The target was the putative septation protein SpoVG.

Target sequence: MQITDVRIRKITSEGKMKAIVSVTFDNEFVVHDIKVIEGQNGLFIAMPSRKTPDGEFKDIAHPINTATREKIQSAILAEYEKVKNEEETKTETEE

Starting binder sequence: SDDEELEELVELIISLILSGEASREEIKAKAIRIVRALAESGGVNAAYDFADILREKLREKAKDEELKIFANTLTDVVIEVIDEYEEEEEDG

Modelled complex:
């Protein structure tokens, strides 16, 4: 399973939730609404969940092993830093 | 301090996980209640801090893959609960 695209859909400048991301696998399957969160010791990701009718929450899509979660997180954080730096550059030039 | 309160709440969840007496669903339900109480009383940043501390502690304590997966999915759920409070702000 290869990560073939990472799209930063939204970047926020305030608060702990920093970005909303979509990831495409093997050019065939996409997961939306992955979140980038700022923790005390760095950024981490949260996979999308939904509220069930009984008030519980369940992941819609998630890795089923830690190696895959780290692979997805590493790809997302690399793209986030790249896009964040590009937006910071544009903001400085738009003065 | 607020940090001591957050750590105490995190340790409550950790102890439930390690004792094995509570089901995974009962633990998730309690974490959701804590996060909601924090978001309503201390704001979303307090709830995010709880989630971050809980995640870090579980990564330290989880020795097997099954527990690591549970820890990760618990964190995913807690973040989604906090997001409800941000979605309400955007909708309002």
């Amino acid at each position: 399973m290869q990560i073939t695209d990472v799209r930063i859909r939204k970047i926020t400048s305030e608060g702990k939730m920093k970005a909303i991301v979509s990831v495409t696998f093997d050019n065939e399957f996409v997961v939306h609404d992955i979140k980038v969160i700022e923790g005390q010791n760095g950024l981490f990701i949260a996979m999308p969940s939904r509220k069930t009718p009984d008030g519980e929450f369940k992941d819609i899509a998630h890795p089923i092993n830690t190696a895959t979660r780290e692979k997805i997180q590493s790809a997302i954080l690399a793209e986030y830093e790249k896009v964040k730096n590009e937006e910071e550059t544009k903001t400085e030039t738009e003065e | 301090s607020d940090d001591e309160e957050l750590e105490e709440l995190v340790e409550l969840i950790i102890s439930l996980i390690l004792s094995g007496e509570a089901s995974r669903e009962e633990i998730k339900a309690k974490a959701i209640r804590i996060v909601r109480a924090l978001a309503e009383s201390g704001g979303v940043n307090a709830a995010y801090d709880f989630a971050d501390i809980l995640r870090e502690k579980l990564r330290e304590k989880a020795k097997d893959e099954e527990l690591k997966i549970f820890a990760n999915t618990l964190t995913d759920v807690v973040i989604e609960v906090i997001d409800e409070y941000e979605e309400e702000e955007e909708d309002g």

All structures and binding outcomes described here were computational predictions, and none was measured experimentally.

## Mutant 1: A29R

After the A29R mutation, the binder was predicted to bind about as before. A29, in the binder's second helix, had made no consistent contact with the target. The longer, positively charged arginine reached target E56, packed against it and formed a salt bridge. Binder K28, meanwhile, came close to the similarly charged target K58. That repulsion may have offset the gain, or the new salt bridge may simply have been worth little. The starting design remained the running best.

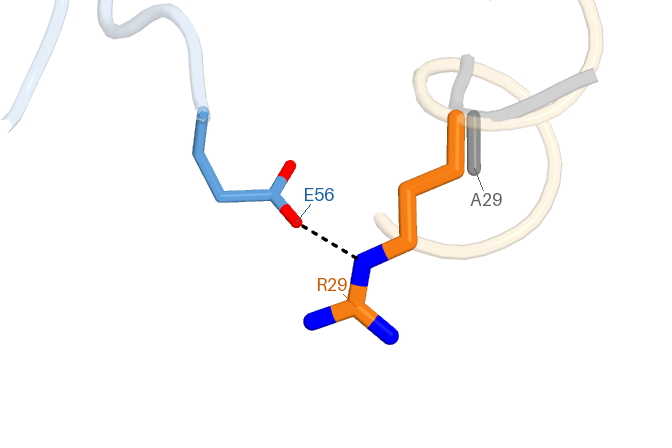
The A29R mutation is shown with target E56, with the old side chain in gray, the new one in orange and target residues in blue. Each close-up shows one of several predicted models, with close polar atoms joined by dashes; some don't hold up in repeat predictions, and the text doesn't count them.

## Mutant 2: R55M and N72P

Adding R55M and N72P was expected to make binding much weaker. In the running best, R55 in the third helix lay against target F44, and N72 in the fourth helix against target R69. The mutant could not be placed reliably on the target, so its contacts were unknown. Proline lacks a backbone amide hydrogen and may have distorted the fourth helix, which carried much of the interface. The loss of arginine could also have contributed, and both mutations were discarded.

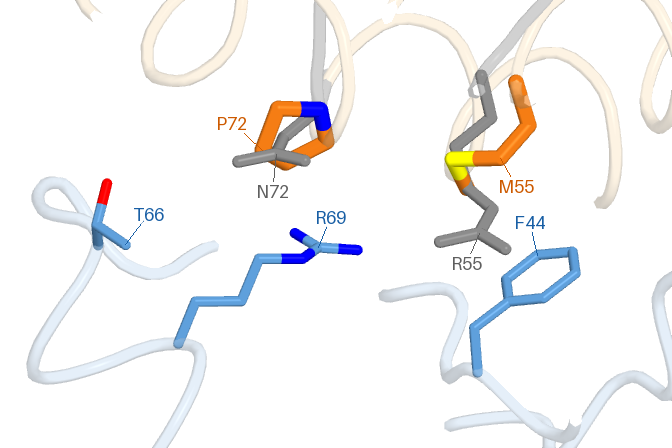
The N72P and R55M mutations are shown with target F44, T66 and R69.

## Mutant 3: R55L and I79L

When R55L and I79L were applied, predicted binding fell sharply. Binder L55 still touched target F44. In the fourth helix, I79 had rested on a hydrophobic patch formed by target strand residues I37, F44 and A46, whereas leucine reached only I37. A new hydrogen bond from binder N72 to target R69 did not compensate. Leucine matches isoleucine in size but branches farther from the backbone, so it may have fitted the patch poorly. Its effect could not be separated from that of R55L, and neither was kept.

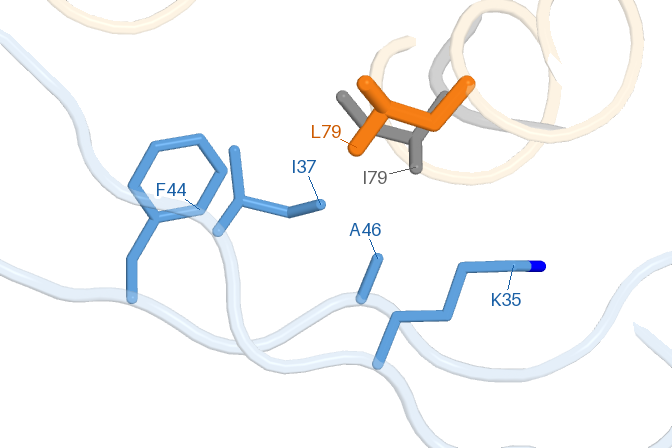
The I79L mutation is shown with target K35, I37, F44 and A46.

## Mutant 4: N45D and I79V

With N45D and I79V in place, the modelled binder held the target about as tightly as before. N45, in the third helix, had only grazed target G15 and K16. Aspartate packed against K16 and hydrogen-bonded to its backbone, and binder Y48 gained contact with target M17. The smaller V79 retained target I37 and A46 but no longer reached F44. Either the gains and the loss cancelled or each was minor, and the running best was unchanged.

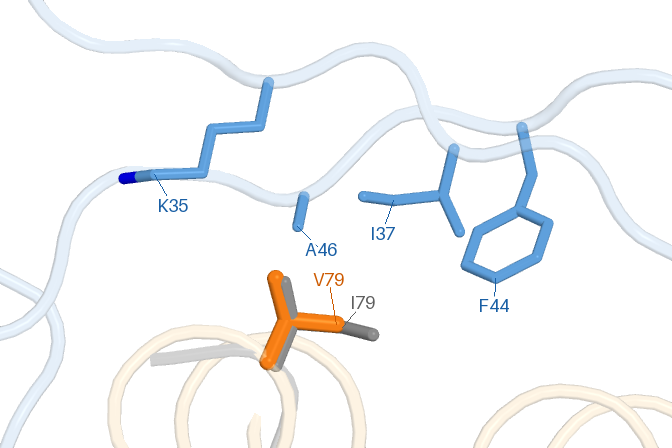
The I79V mutation is shown with target K35, I37, F44 and A46.

## Mutant 5: E56F

After E56F, the binder's predicted affinity was essentially unchanged. Binder E56, in the third helix, had been in marginal contact with N41 on a target loop. Phenylalanine packed against N41, and binder N45 settled against target K16. A polar loop residue probably offered the aromatic ring little hydrophobic surface to bury. The mutation was not carried forward.

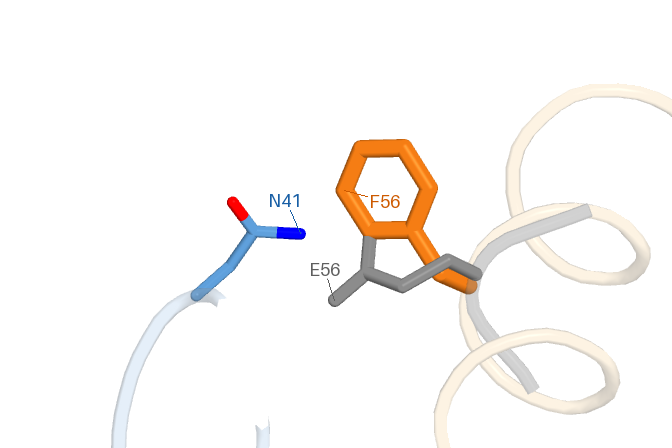
The E56F mutation is shown with target N41.

## Mutant 6: Y48P and K68G

Introducing Y48P and K68G was predicted to weaken binding greatly. Y48, in the third helix, had packed against target K16 and I37, and K68, in the fourth, against target T66. No dependable binding arrangement emerged for the mutant. Both mutations removed a contacting side chain, and both proline and glycine tend to destabilize helices. Packing and helix structure may therefore have suffered together, although the share of each mutation was unknown. The pair was rejected.

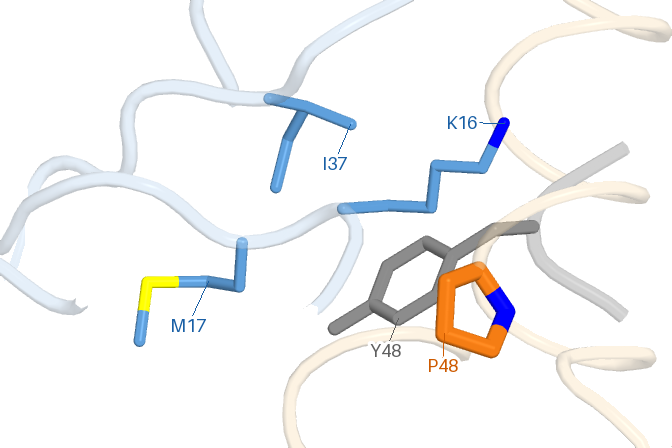
The Y48P mutation is shown with target K16, M17 and I37, with the mutant superimposed on the earlier design's pose.

## Mutant 7: I79R

When I79R was applied, computed binding dropped steeply. Isoleucine had covered target I37, F44 and A46, whereas the arginine mutant had no well-defined position on the target. A long, charged side chain was probably a poor match for this hydrophobic patch, where its charge would be costly to bury. Because it was the only mutation, the loss could be assigned to position 79, and isoleucine was retained.

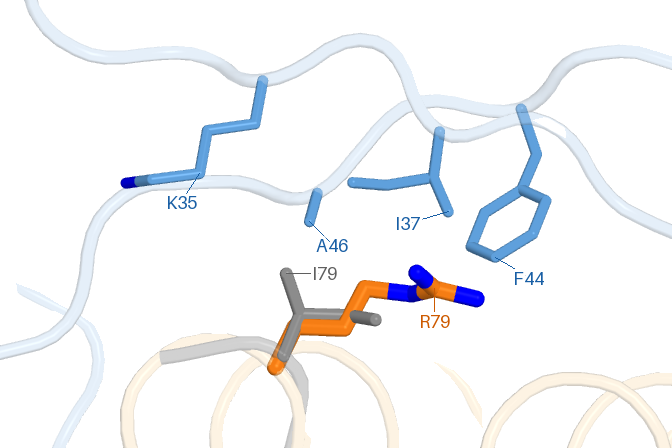
The I79R mutation is shown with target K35, I37, F44 and A46, with the mutant overlaid on the earlier design's pose.

## Mutant 8: E84R

Once E84R was introduced, the binder was predicted to bind the target more tightly. E84, late in the fourth helix, had formed a salt bridge with target K51 and packed against target F57. Arginine kept the F57 contact but gave up the salt bridge, and binder D83 also lost its salt bridge with target K35. These changes did not explain the improvement. Arginine may have lain more favorably against the aromatic ring or eased repulsion among the binder's many nearby acidic residues. The E84R mutant became the running best.

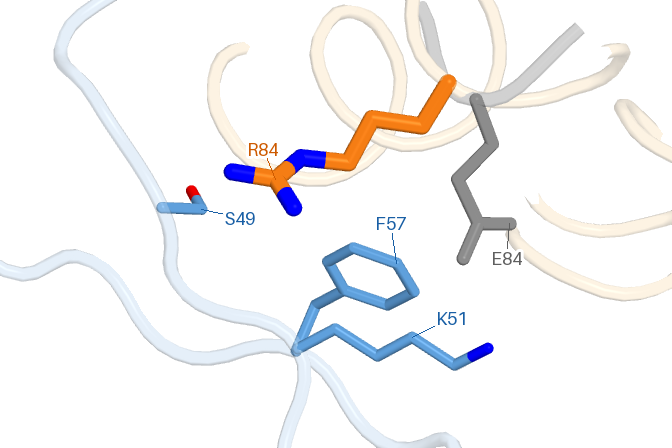
The E84R mutation is shown with target S49, K51 and F57.

## Mutant 9: N45D

After N45D, binding was predicted to match that of the running best, which now carried R84. Asparagine and aspartate both packed against target K16, and the added negative charge formed no salt bridge with the lysine. As in mutant 4, the exchange of these similarly sized side chains brought no evident benefit. It was not kept.

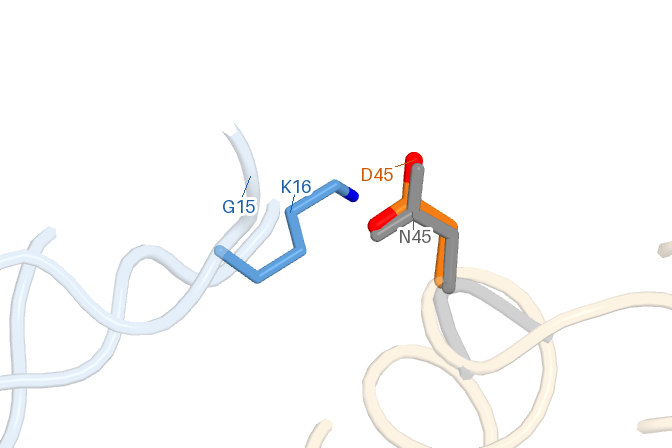
The N45D mutation is shown with target G15 and K16.

## Mutant 10: D76E

Adding D76E was expected to make binding far weaker. D76, in the middle of the fourth helix, had packed against target A46, M47 and D59, hydrogen-bonded to the M47 backbone and formed a salt bridge with target R69. Glutamate preserved most of this and stayed near the negative charge of D59, but no longer packed against it.

Farther along the helix, binder E65 lost its packing against target N65 and T66 and its hydrogen bond to the T66 backbone. Gains between binder Y48 and target M17, binder T73 and target D59, and binder D83 and target K35 did not make up the difference. The extra methylene group may have shifted the helix, suggesting that length mattered here as well as charge. Aspartate was retained.

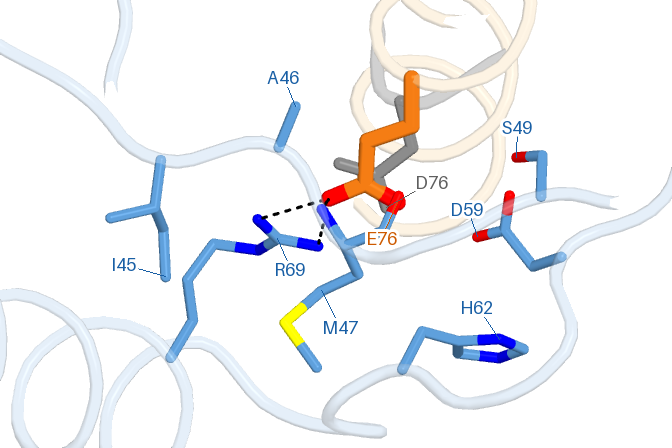
The D76E mutation is shown with target I45, A46, M47, S49, D59, H62 and R69.

## Mutant 11: R55V and E88H

When R55V and E88H were applied, predicted binding went down. Valine at binder position 55 still touched target F44, and position 88, near the end of the fourth helix, made no persistent contact as either residue. The contacts thus offered no clear explanation. Arginine's length or charge may have mattered, as in mutants 2 and 3, but an effect of E88H could not be excluded. Neither mutation was kept.

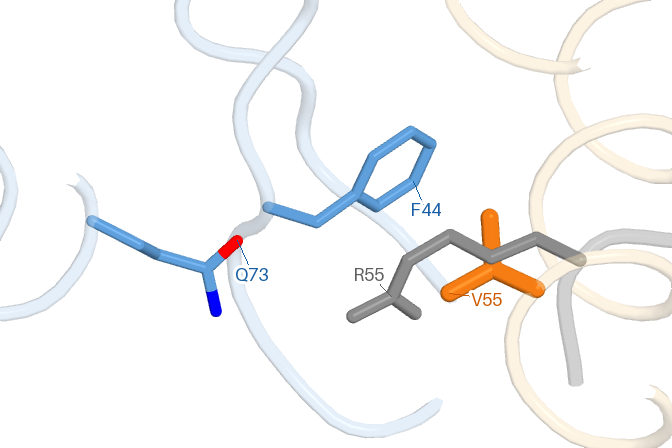
The R55V mutation is shown with target F44 and Q73.

## Mutant 12: I79V

With I79V as the only mutation to the running best, the binder was computed to bind much as before. Valine again packed against target I37 and A46 and fell short of F44, so that contact appeared dispensable at this position. Valine and isoleucine both branch at the β-carbon, and this shared shape may have suited the patch. The running best kept I79.

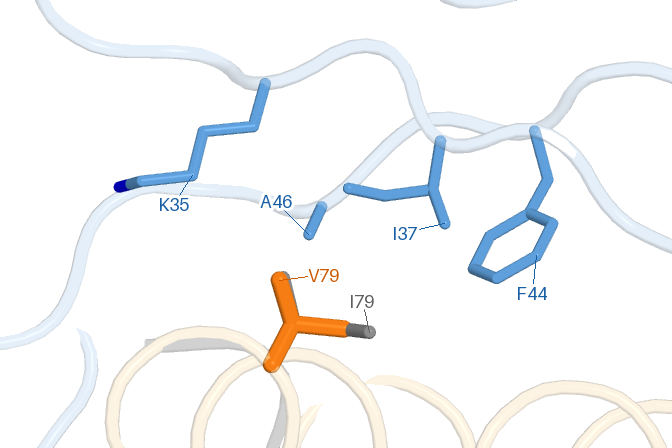
The I79V mutation is shown with target K35, I37, F44 and A46.

## Mutant 13: D52E and V77I

After D52E and V77I, the binder was predicted to bind more loosely. D52, in the third helix, had packed against target G39 and F44 and hydrogen-bonded to the backbone of target Q40. Glutamate kept G39 and the hydrogen bond but packed against Q40 in place of F44. Position 77, in the fourth helix, touched target F57 as either residue.

Nearby, binder T73 lost contact with target H62, binder D76 moved away from target D59, and binder K28 approached the like charge of target K58. Binder R84 and E88 gained packing and a salt bridge, respectively, with target K51. The larger side chains may have unsettled a close fit, though neither could be singled out. Both were discarded.

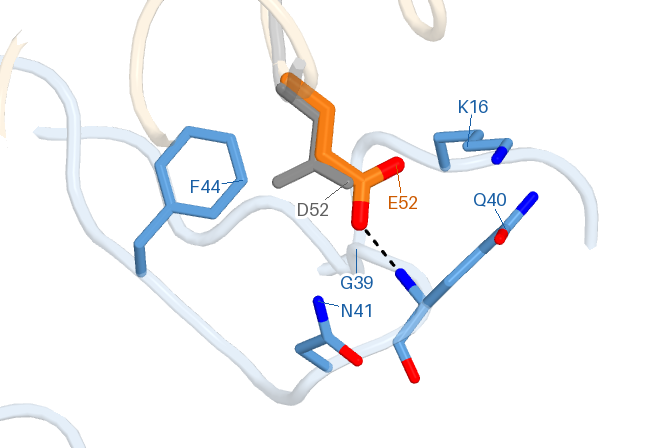
The D52E mutation is shown with target K16, G39, Q40, N41 and F44.

## Mutant 14: T73R and E80N

Adding T73R and E80N to the fourth helix was expected to make binding tighter. T73 had merely packed against target D59 and H62. Arginine formed a salt bridge with D59 and both packed against and hydrogen-bonded to H62. E80 had formed a salt bridge with target K35 and packed against target S49 and F57. The shorter, neutral asparagine gave up the salt bridge and F57, but hydrogen-bonded to K35, S49 and the M47 backbone and packed against K35, P48 and S49.

Binder R36 also gained a hydrogen bond to the backbone of target G55, and binder R84 and E88 engaged target K51 as in mutant 13. Binder D52, D76 and V77 lost packing against target F44, D59 and F57, respectively. Better polar complementarity plausibly explained the gain, since arginine answered the charge of D59 and an amide can both donate and accept hydrogen bonds. Neither mutation was tested alone, and the pair entered the running best together.

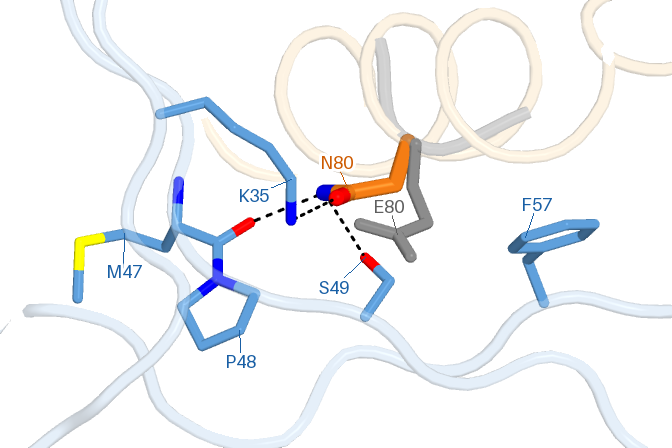
The E80N mutation is shown with target K35, M47, P48, S49 and F57.

## Mutant 15: R55I and I79M

When R55I and I79M were applied, modelled binding weakened. Binder I55 still touched target F44, and M79 reached target I37, F44 and A46, as isoleucine had. The changes lay elsewhere. Binder Y48 lost target I37, binder N80 lost target P48, and the salt bridge to target K16 passed from binder D49 to D52. Binder D52 also packed against target Q40, and binder E56 hydrogen-bonded to target N41. Either the loss of arginine or the flexible, unbranched methionine may have altered how the third helix sat, and neither mutation was kept.

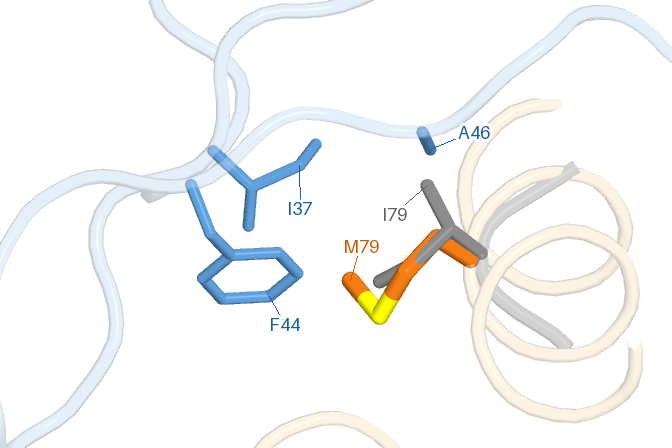
The I79M mutation is shown with target I37, F44 and A46.

## Mutant 16: I32V and N72Y

Once I32V and N72Y were introduced, the binder was predicted to hold the target about as well as before. I32, in the second helix, had packed against target F57, a contact that the shorter valine did not maintain. Binder Y72 lay against target R69, as asparagine had. Binder E56 gained a hydrogen bond to target N41, and binder I69 gained packing against target T66. Both positions seemed tolerant, although opposing effects could have cancelled. The running best was unchanged.

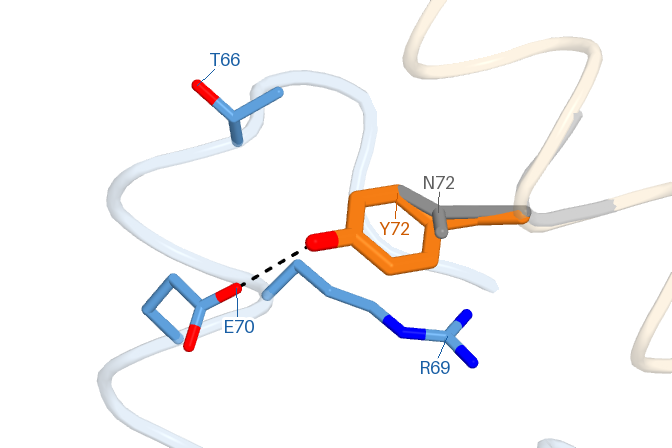
The N72Y mutation is shown with target T66, R69 and E70.

## Final design

The best design overall was mutant 14, which carried T73R, E80N and E84R. It was predicted to bind much more tightly than the starting design, with a confidently modelled interface.

Final binder sequence: SDDEELEELVELIISLILSGEASREEIKAKAIRIVRALAESGGVNAAYDFADILREKLREKAKDEELKIFANRLTDVVINVIDRYEEEEEDG

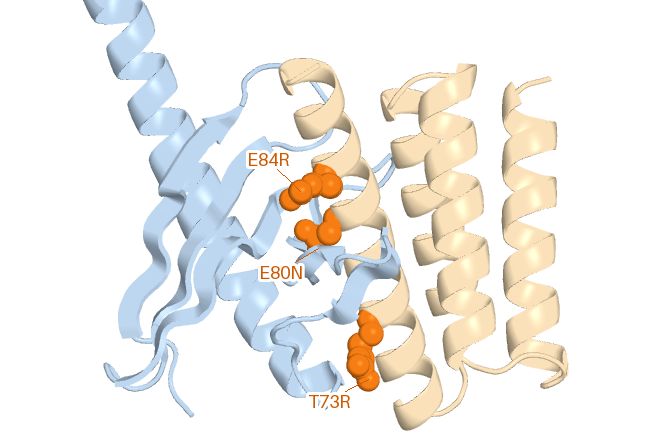
The whole final complex is shown with the target in pale blue, the binder in pale orange and the side chains that differ from the start as orange spheres.

## What the predictions favored

The predictions favored an intact fourth helix as the core of the interface. At binder position 76, they preferred a short acidic side chain that engaged target R69 and the M47 backbone. At position 79, they preferred a β-branched hydrophobic residue, isoleucine or valine, against target I37 and A46. Arginine at 73, facing target D59 and H62, was favored together with asparagine at 80, among target K35, M47, P48 and S49. Arginine was also favored at 84 against target F57, despite lying near the positive charge of target K51.

Around this core, binder E65, K68 and I69 met target residues I64 to T66, while binder Y48, D49, D52 and R55 met target K16, I37, G39, Q40 and F44. Every mutant with a hydrophobic replacement for R55 had weaker predicted binding, although each also carried another mutation. Added contacts at binder positions 29, 45 and 56 brought no predicted benefit.

The predictions argued most clearly against arginine at 79 and glutamate at 76. On the less certain evidence of paired mutations, they also disfavored proline or glycine in the contacting helices, leucine or methionine at 79, and larger side chains at 52 and 77.